Edits to a nanobody directed at a PqqD family protein

The target is a PqqD family protein from Gemmatimonadota, or possibly one domain of it, with the sequence: MLPRPSESAIFRALPEGGVLFSTTSEVYFGVNTVGARIWELLPPATRTFDELCAALVADYSDVSAEVVRGDARRFLEQLAANGLVTPPRPEDDASDATRP

The starting binder is a nanobody with the sequence: QVQLVESGGGLVQAGGSLRLSCAASGNLSNIKSVGWYRQTPGSQRELVATIGARNGVLAGNTNYVDSVKGRFTISGDNAKNTVYLQMSSLKPEDTAVYYCNLVKELPPLMQWASYWGQGTQVTVSS

The two are predicted to dock like this:
């Protein structure tokens, strides 16, 4: 499952890509057009990493699928490390179930 | 993540000198530039000085706002991950909170990130 955009992340589209802002860390991030496209494709637009990568390969036919997957994985890791996305929440449901 | 901690501010008489430090920690790969900004109450932050990185070393071009040229010097100590602002011939109009800003260039999709410290107060008395 793909991570979801964080409630604390604000995205603004620009002609050359976009800007992300973390309201919790107060850090600004610039992304290029591919990065902006990945952000738009995060859930609910796609559900899985393979679906995300398939959409990117279709959009960028002159780039190998291997490069697309590598770049997308690195970008998602950077988004997570900077608090811009949240992971899927199966453990949250399990934790709530064990509380009175 | 990157954390910036400014220090070295304080009260100084006009004509005096101060050295501000900005210690950076966390993931410091791919730094593009570090700079000093200052802000007085009711005003926007204004650029004071920047130093650029070349091949990951803070030894690139420096740039200064006109009002501090010849009086302030920005420099880096890459071994300590610290940027300095040496301020000389201080004037009352240099009174402000001074902030450190660090900009990273990231891998091709996330092109840059911009980080700020909490600031250090400089007060220049007449």
């Amino acid at each position: 499952m793909l991570p979801r955009p964080s409630e604390s992340a604000i995205f603004r589209a620009l002609p050359e890509g976009g800007v992300l802002f973390s309201t919790t860390s107060e850090v600004y991030f610039g992304v290029n057009t591919v990065g902006a496209r990945i952000w738009e494709l995060l859930p609910p637009a796609t559900r899985t990493f393979d679906e995300l990568c398939a959409a990117l390969v279709a959009d960028y036919s002159d780039v190998s699928a291997e490069v697309v997957r590598g770049d997308a994985r690195r970008f998602l890791e950077q988004l997570a490390a900077n608090g811009l996305v949240t992971p899927p929440r199966p453990e949250d449901d399990a934790s709530d179930a064990t509380r009175p | 993540q990157v954390q910036l901690v400014e220090s070295g501010g304080g009260l100084v008489q006009a004509g005096g000198s101060l050295r501000l430090s900005c210690a950076a920690s966390g993931n410091l790969s791919n730094i593009k530039s570090v700079g000093w900004y200052r802000q007085t109450p009711g005003s926007q932050r204004e650029l004071v000085a920047t130093i650029g990185a070349r091949n990951g070393v803070l030894a690139g071009n420096t740039n200064y706002v006109d009002s501090v040229k010849g009086r302030f010097t920005i420099s880096g100590d890459n071994a300590k991950n610290t940027v300095y602002l040496q301020m000389s011939s201080l004037k009352p109009e240099d009174t402000a909170v001074y902030y450190c800003n660090l900009v990273k260039e990231l891998p091709p999709l996330m092109q840059w990130a911009s980080y700020w410290g909490q600031g250090t107060q400089v007060t220049v008395s007449s």

Numbering is sequential along each chain and follows no antibody scheme. The site on the target joins an exposed strand, Glu26 to Val31, and the loop residue Asn32 to helices bearing Val34, Asp71, Phe75, Gln78 and Leu79. The binder's third variable loop, CDR3, lies along this strand. Every structure and effect described here comes from a computed prediction of the interface, not from measurement. Each variant is built from and compared with the reference, the best design so far, and edited residues always belong to the binder.

(1) The first variant has tryptophan in place of Leu109, lysine in place of Ala113 and threonine in place of Ser114. Leu109 rests against target Val34, Asp71 and Phe75, Ala113 touches Phe29, and Ser114 shares a backbone hydrogen bond with Tyr28. Relative to the reference, these edits make a poorer predicted binder. No reliable pose emerges, perhaps because the larger side chains crowd the site.

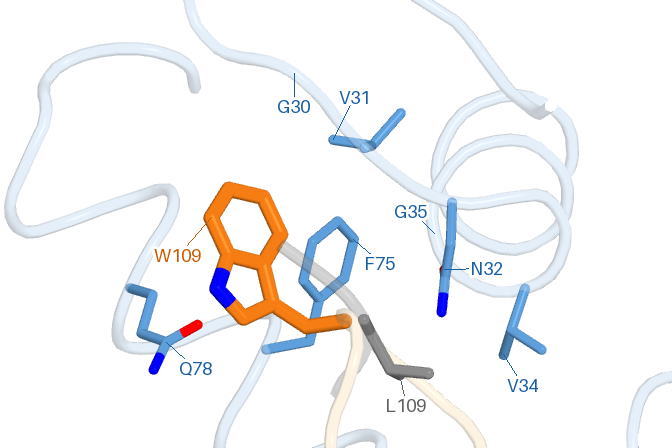
Tryptophan in place of Leu109 near target Val34 and Phe75, with the old side chain gray, the new one orange and target residues blue. In every panel, a dashed line is a polar contact in that particular model; the discussion ignores those that don't recur across predictions.

(2) Threonine in place of Trp112 accompanies tyrosine in place of Ala113. Trp112 covers target Val19, Tyr28, Phe29 and Gly30, while Ala113 meets Phe29. For this pair, the predicted binding verdict is unfavorable. The binder's placement becomes uncertain, and threonine is probably too small to cover the strand as an indole ring does.

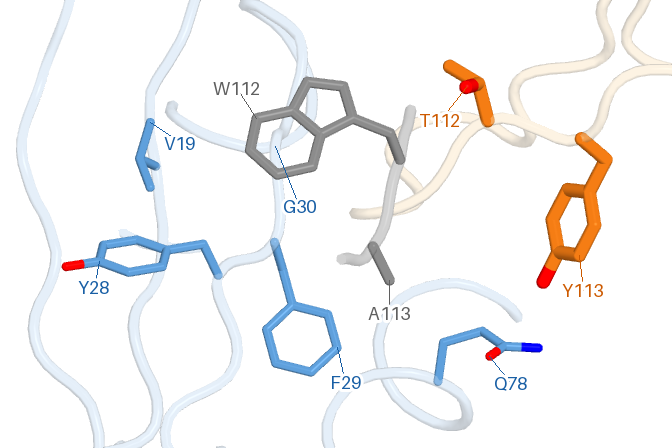
Threonine in place of Trp112 and tyrosine in place of Ala113, near target Tyr28 and Phe29.

(3) Leucine in place of Pro107, which grazes target Arg74 and Gln78, comes with arginine in place of the strand-covering Trp112. In predicted binding, the variant is inferior to the reference. Its contacts cannot be assigned, but a flexible, charged side chain seems ill suited to the largely nonpolar patch beneath Trp112.

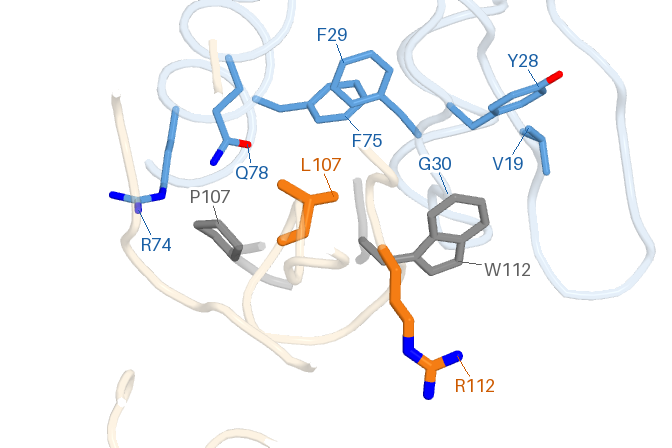
Leucine in place of Pro107 and arginine in place of Trp112, overlaid on the reference pose near target Tyr28 and Arg74.

(4) Arginine in place of Leu106 and aspartate in place of Pro108 alter residues that only brush target Gln78 and Asn32, respectively. Compared with the reference, the nanobody is expected to bind less well. It finds no dependable pose, a loss that such light original contacts do not explain.

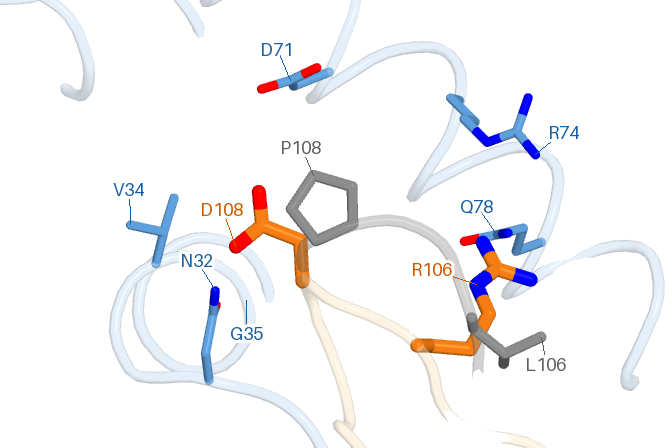
Arginine in place of Leu106 and aspartate in place of Pro108, overlaid on the reference pose near target Asn32 and Gln78.

(5) Isoleucine in place of Val103, which has no lasting target contact, joins glycine in place of Leu109, which leans on the target helices. The computed verdict on binding is unfavorable. The complex is poorly defined, plausibly because glycine offers no side chain to bury against target Val34 and Phe75.

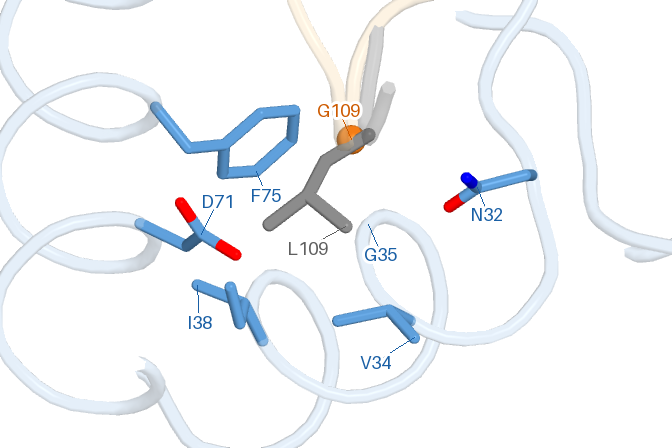
Glycine in place of Leu109, near target Val34, Asp71 and Phe75.

(6) This variant has glycine in place of both Pro108 and Leu109, and asparagine in place of Gln111. All three original residues meet target Asn32, Pro108 only faintly. The edits presumably leave the binder inferior to the reference in modelled binding. No trustworthy pose results, and lost leucine packing or a looser loop may be responsible.

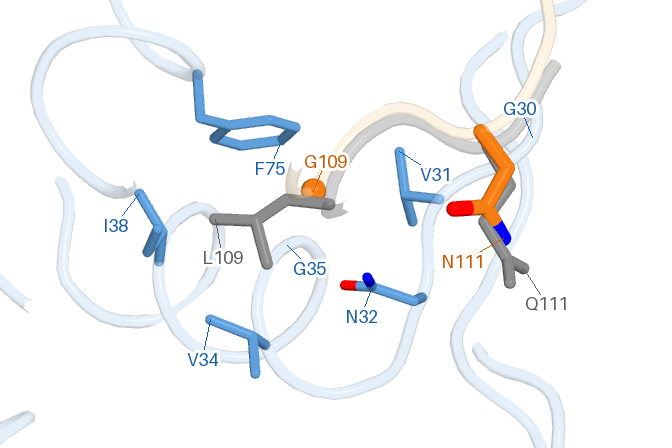
Glycine in place of Leu109 and asparagine in place of Gln111, near target Gly30 and Asn32.

(7) Arginine in place of Pro107, at the fringe of target Arg74, is combined with proline in place of both Leu109 and Ala113, which contact target Asn32 and Phe29, respectively. The result is a poorer predicted binder than the reference. Its arrangement is unresolved, though proline lacks an amide hydrogen and could disturb backbone pairing.

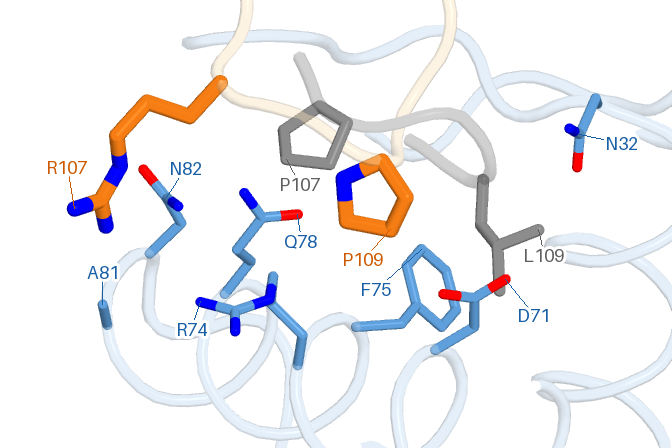
Proline in place of Leu109 and arginine in place of Pro107, near target Asn32, Arg74 and Phe75.

(8) Aspartate in place of the lightly engaged Pro107 accompanies proline in place of Gln111, whose backbone bonds to that of target Gly30. Here the predicted binding verdict is unfavorable. The binder has no clear seat on the target, possibly because proline interrupts the middle of the paired strand.

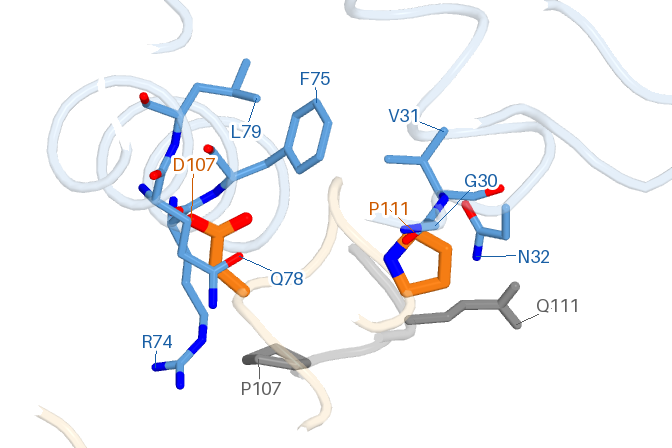
Proline in place of Gln111 and aspartate in place of Pro107, overlaid on the reference pose near target Gly30 and Arg74.

(9) Histidine in place of Leu109 and asparagine in place of Tyr115 affect opposite ends of the interface, at target Phe75 and Val27, respectively. In expected binding, the variant falls below the reference. New contacts are uncertain, but both edits put more polar groups where nonpolar packing probably helps.

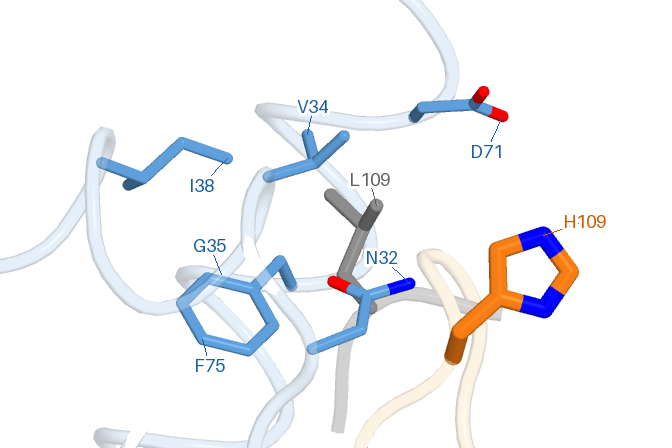
Histidine in place of Leu109, near target Val34, Ile38 and Phe75.

(10) Isoleucine in place of Gln111 comes with methionine in place of both Trp112 and Ser114. The first two residues pair with the backbone of target Gly30, the last with that of Tyr28. Relative to the reference, predicted binding is poorer. The pose is unreliable although all three replacements can still form backbone bonds, which suggests that side-chain shape also matters.

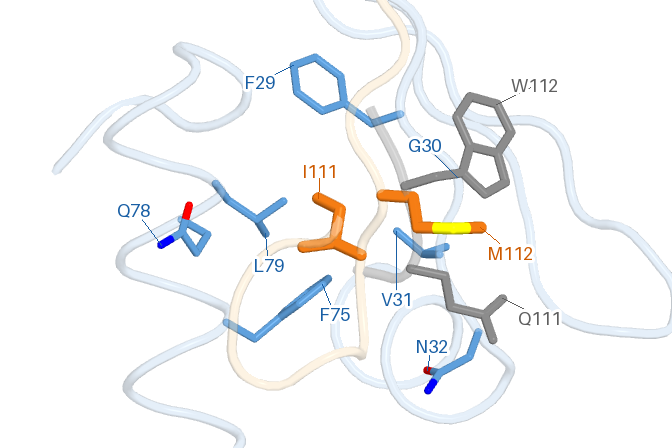
Isoleucine in place of Gln111 and methionine in place of Trp112, near target Phe29, Gly30 and Asn32.

(11) The edits are arginine in place of Leu106, aspartate in place of Trp112 and methionine in place of Tyr115. Leu106 skims target Gln78, and both aromatic residues lie on the target strand. The modelled binding verdict is unfavorable. No convincing complex forms, and exchanging a broad ring for a small, charged group is one likely cost.

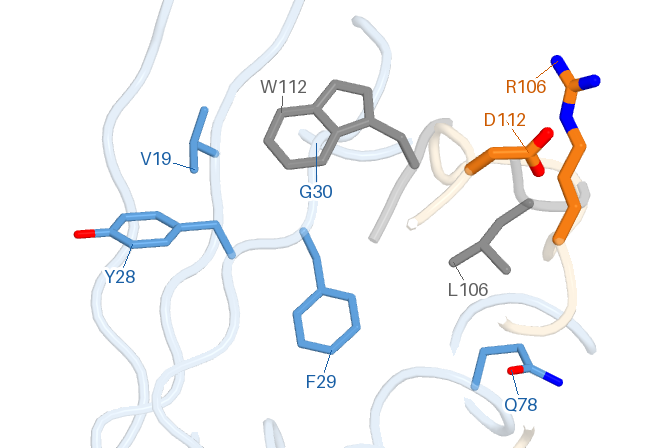
Aspartate in place of Trp112 and arginine in place of Leu106, overlaid on the reference pose near target Tyr28 and Gln78.

(12) Proline in place of Leu58, in CDR2, and aspartate in place of Glu105, in CDR3, change residues without persistent target contacts. In predicted binding, this variant is superior to the reference, and both edits are carried forward. Neither new residue engages the target steadily, although Leu106 and Pro108 now make backbone hydrogen bonds to target Gln78 and Asn32, respectively. An indirect effect on loop shape is possible, but neither edit can be credited alone.

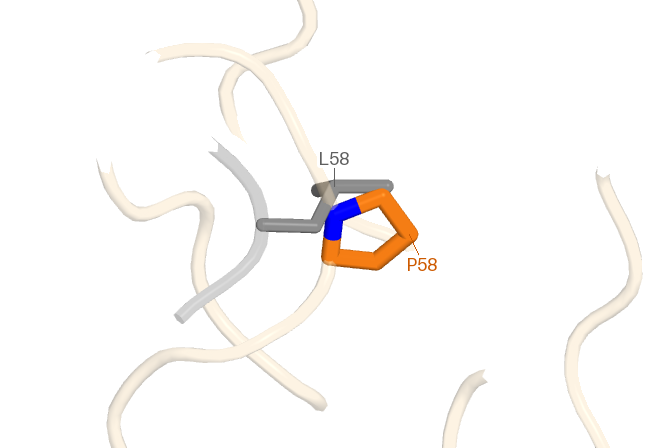
Proline in place of Leu58, with no target residue close enough to be drawn.

(13) This variant has phenylalanine in place of Leu106, leucine in place of Met110 and glycine in place of Ser114. Met110 nestles among target Phe29, Phe75, Gln78 and Leu79, while Leu106 and Ser114 bond to target Gln78 and Tyr28. Against the new reference, it is a far poorer predicted binder. Its position is indeterminate; branched leucine may fit less well than methionine, and glycine may loosen the strand.

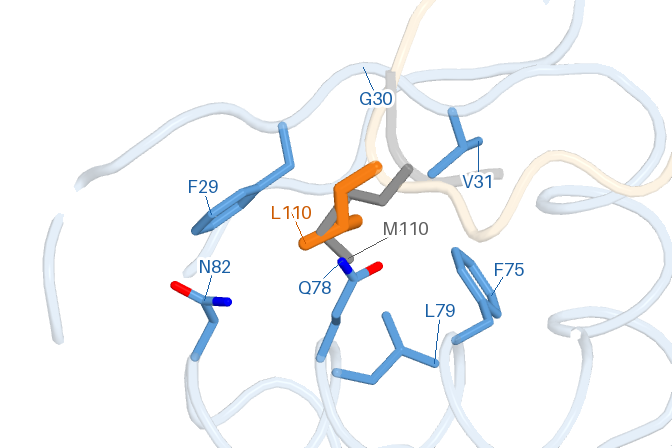
Leucine in place of Met110, near target Phe29, Phe75 and Leu79.

(14) Valine in place of Leu109 and asparagine in place of Met110 alter the neighbors that flank target Phe75. The computed binding verdict is strongly unfavorable. No credible pose remains, perhaps because valine has less reach and asparagine brings a polar amide into a mostly hydrophobic pocket.

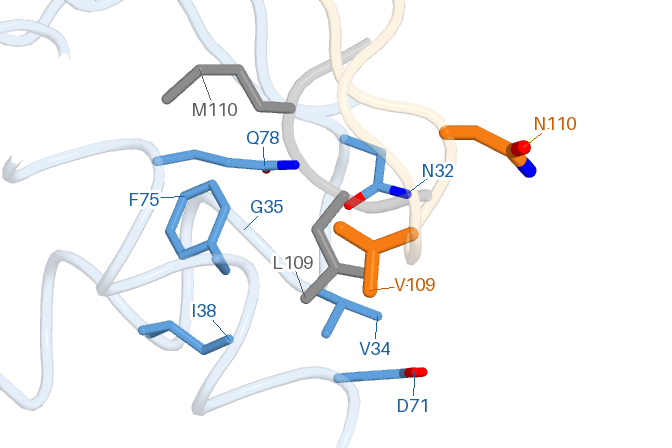
Valine in place of Leu109 and asparagine in place of Met110, near target Val34, Phe75 and Gln78.

(15) Alanine in place of Ser33, in CDR1, and isoleucine in place of Arg54, in CDR2, accompany glycine in place of Pro108. Only Pro108 has a consistent contact, its backbone bond to target Asn32. In predicted binding, the variant is far superior to the reference, and all three edits are kept. None of the new residues holds a target contact, but Pro107 gains a backbone hydrogen bond to target Gln78, and Leu109 adds packing against target Asn32 and Gly35. The loop may settle more closely, although no single edit is isolated. Glycine at 108 also appears in variant 6, so any benefit may depend on retaining neighbors such as Leu109.

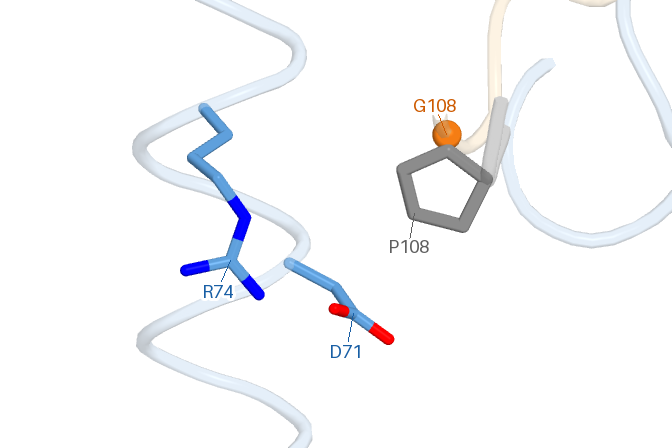
Glycine in place of Pro108, near target Asp71 and Arg74.

(16) Glutamate in place of Pro107, isoleucine in place of Leu109 and lysine in place of Ser114 change residues bonded to target Gln78, Asn32 and Tyr28, respectively. Relative to the updated reference, the nanobody is predicted to bind far less well. Its pose is in doubt. Isoleucine's branching near the backbone could spoil the fit, but so could either new charge.

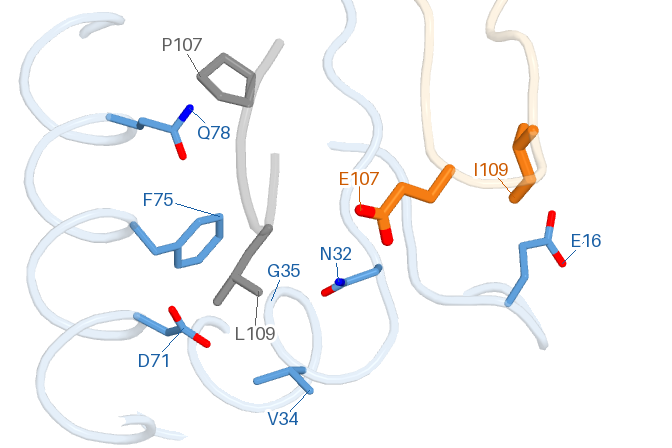
Isoleucine in place of Leu109 and glutamate in place of Pro107, overlaid on the reference pose near target Asn32, Phe75 and Gln78.

(17) Isoleucine in place of the pocket residue Met110 joins methionine in place of Trp112 and phenylalanine in place of Tyr115, both on the target strand. The predicted binding verdict is strongly unfavorable. Ile110 stays in the pocket, trading target Leu79 for Val31, and Phe115 still touches target Val27. Met112 keeps the backbone bond to target Gly30 but loses all of tryptophan's packing, which suggests that pairing alone is insufficient.

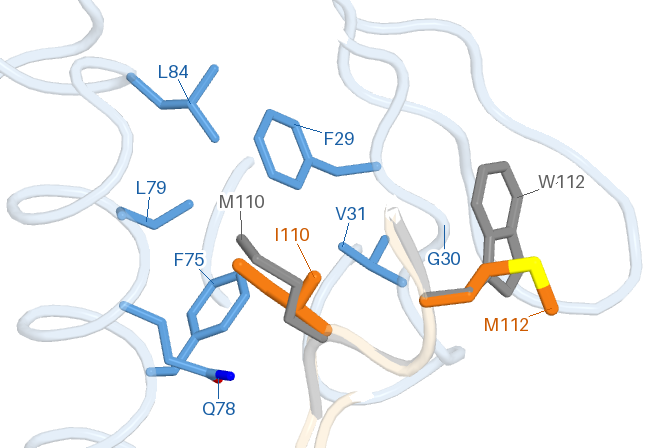
Isoleucine in place of Met110 and methionine in place of Trp112, near target Phe29, Gly30 and Phe75.

(18) Arginine in place of Pro107, asparagine in place of Leu109 and proline in place of Met110 alter the segment facing target Phe75 and Gln78. In expected binding, the variant is far inferior to the reference. It cannot be placed with confidence, plausibly because both hydrophobic side chains that meet the helices are lost.

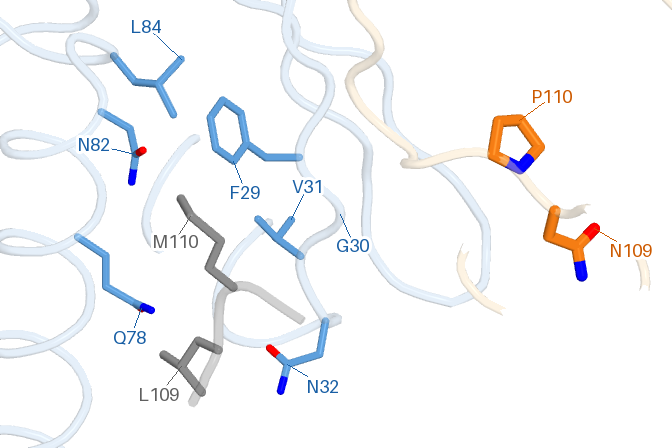
Asparagine in place of Leu109 and proline in place of Met110, overlaid on the reference pose near target Phe29, Asn32 and Gln78.

(19) Isoleucine in place of Leu106, now in glancing contact with target Phe29 and Gln78, comes with threonine in place of Tyr115, which rests on target Val27. These edits make a much poorer predicted binder than the reference. No well-defined pose survives. Threonine may be too short to cover Val27, though the edit at 106 could also contribute.

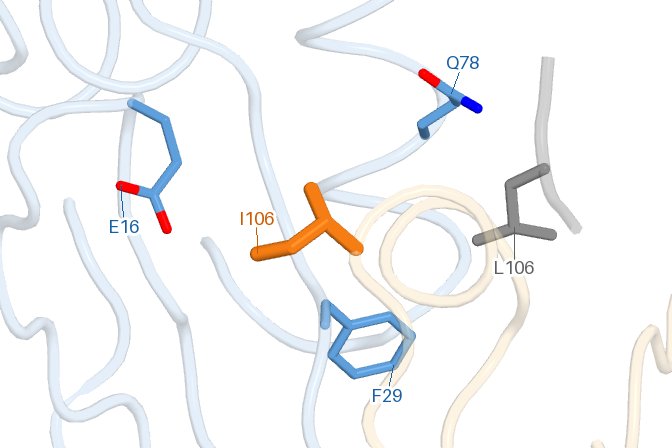
Isoleucine in place of Leu106, overlaid on the reference pose near target Phe29 and Gln78.

The best design overall is variant 15, which carries Ala33, Ile54, Pro58, Asp105 and Gly108. It is predicted to bind far better than the starting nanobody, with moderate confidence in the modelled interface. Its sequence is: QVQLVESGGGLVQAGGSLRLSCAASGNLSNIKAVGWYRQTPGSQRELVATIGAINGVPAGNTNYVDSVKGRFTISGDNAKNTVYLQMSSLKPEDTAVYYCNLVKDLPGLMQWASYWGQGTQVTVSS

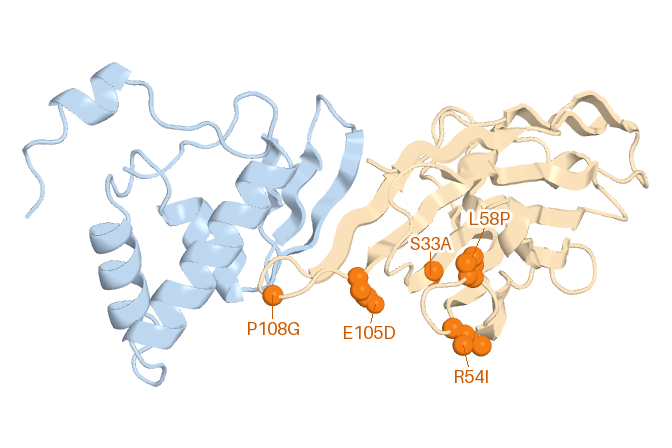
The whole final complex, with the target pale blue, the binder pale orange and side chains that differ from the start as orange spheres.

The predictions favor a CDR3 that extends the target's sheet, pairing the backbone of Leu109 with target Asn32, Gln111 and Trp112 with target Gly30, and Ser114 with target Tyr28. They favor leucine at 109 against the helices, flexible, hydrophobic methionine at 110 between target Phe29 and Phe75, and a broad aromatic ring at 112. A small residue at 113 and an aromatic one at 115 appear to suit the strand, while framework Trp116 rests on target Tyr28 and Pro107 bonds to target Gln78. These preferences are inferences, since every variant combines edits.

The predictions argue against introducing proline, glycine or charge between positions 109 and 115, and even conservative replacements there occur only in poorer variants. They favor leaving that segment intact and editing the loop positions around it, where direct contact with the target is slight or absent.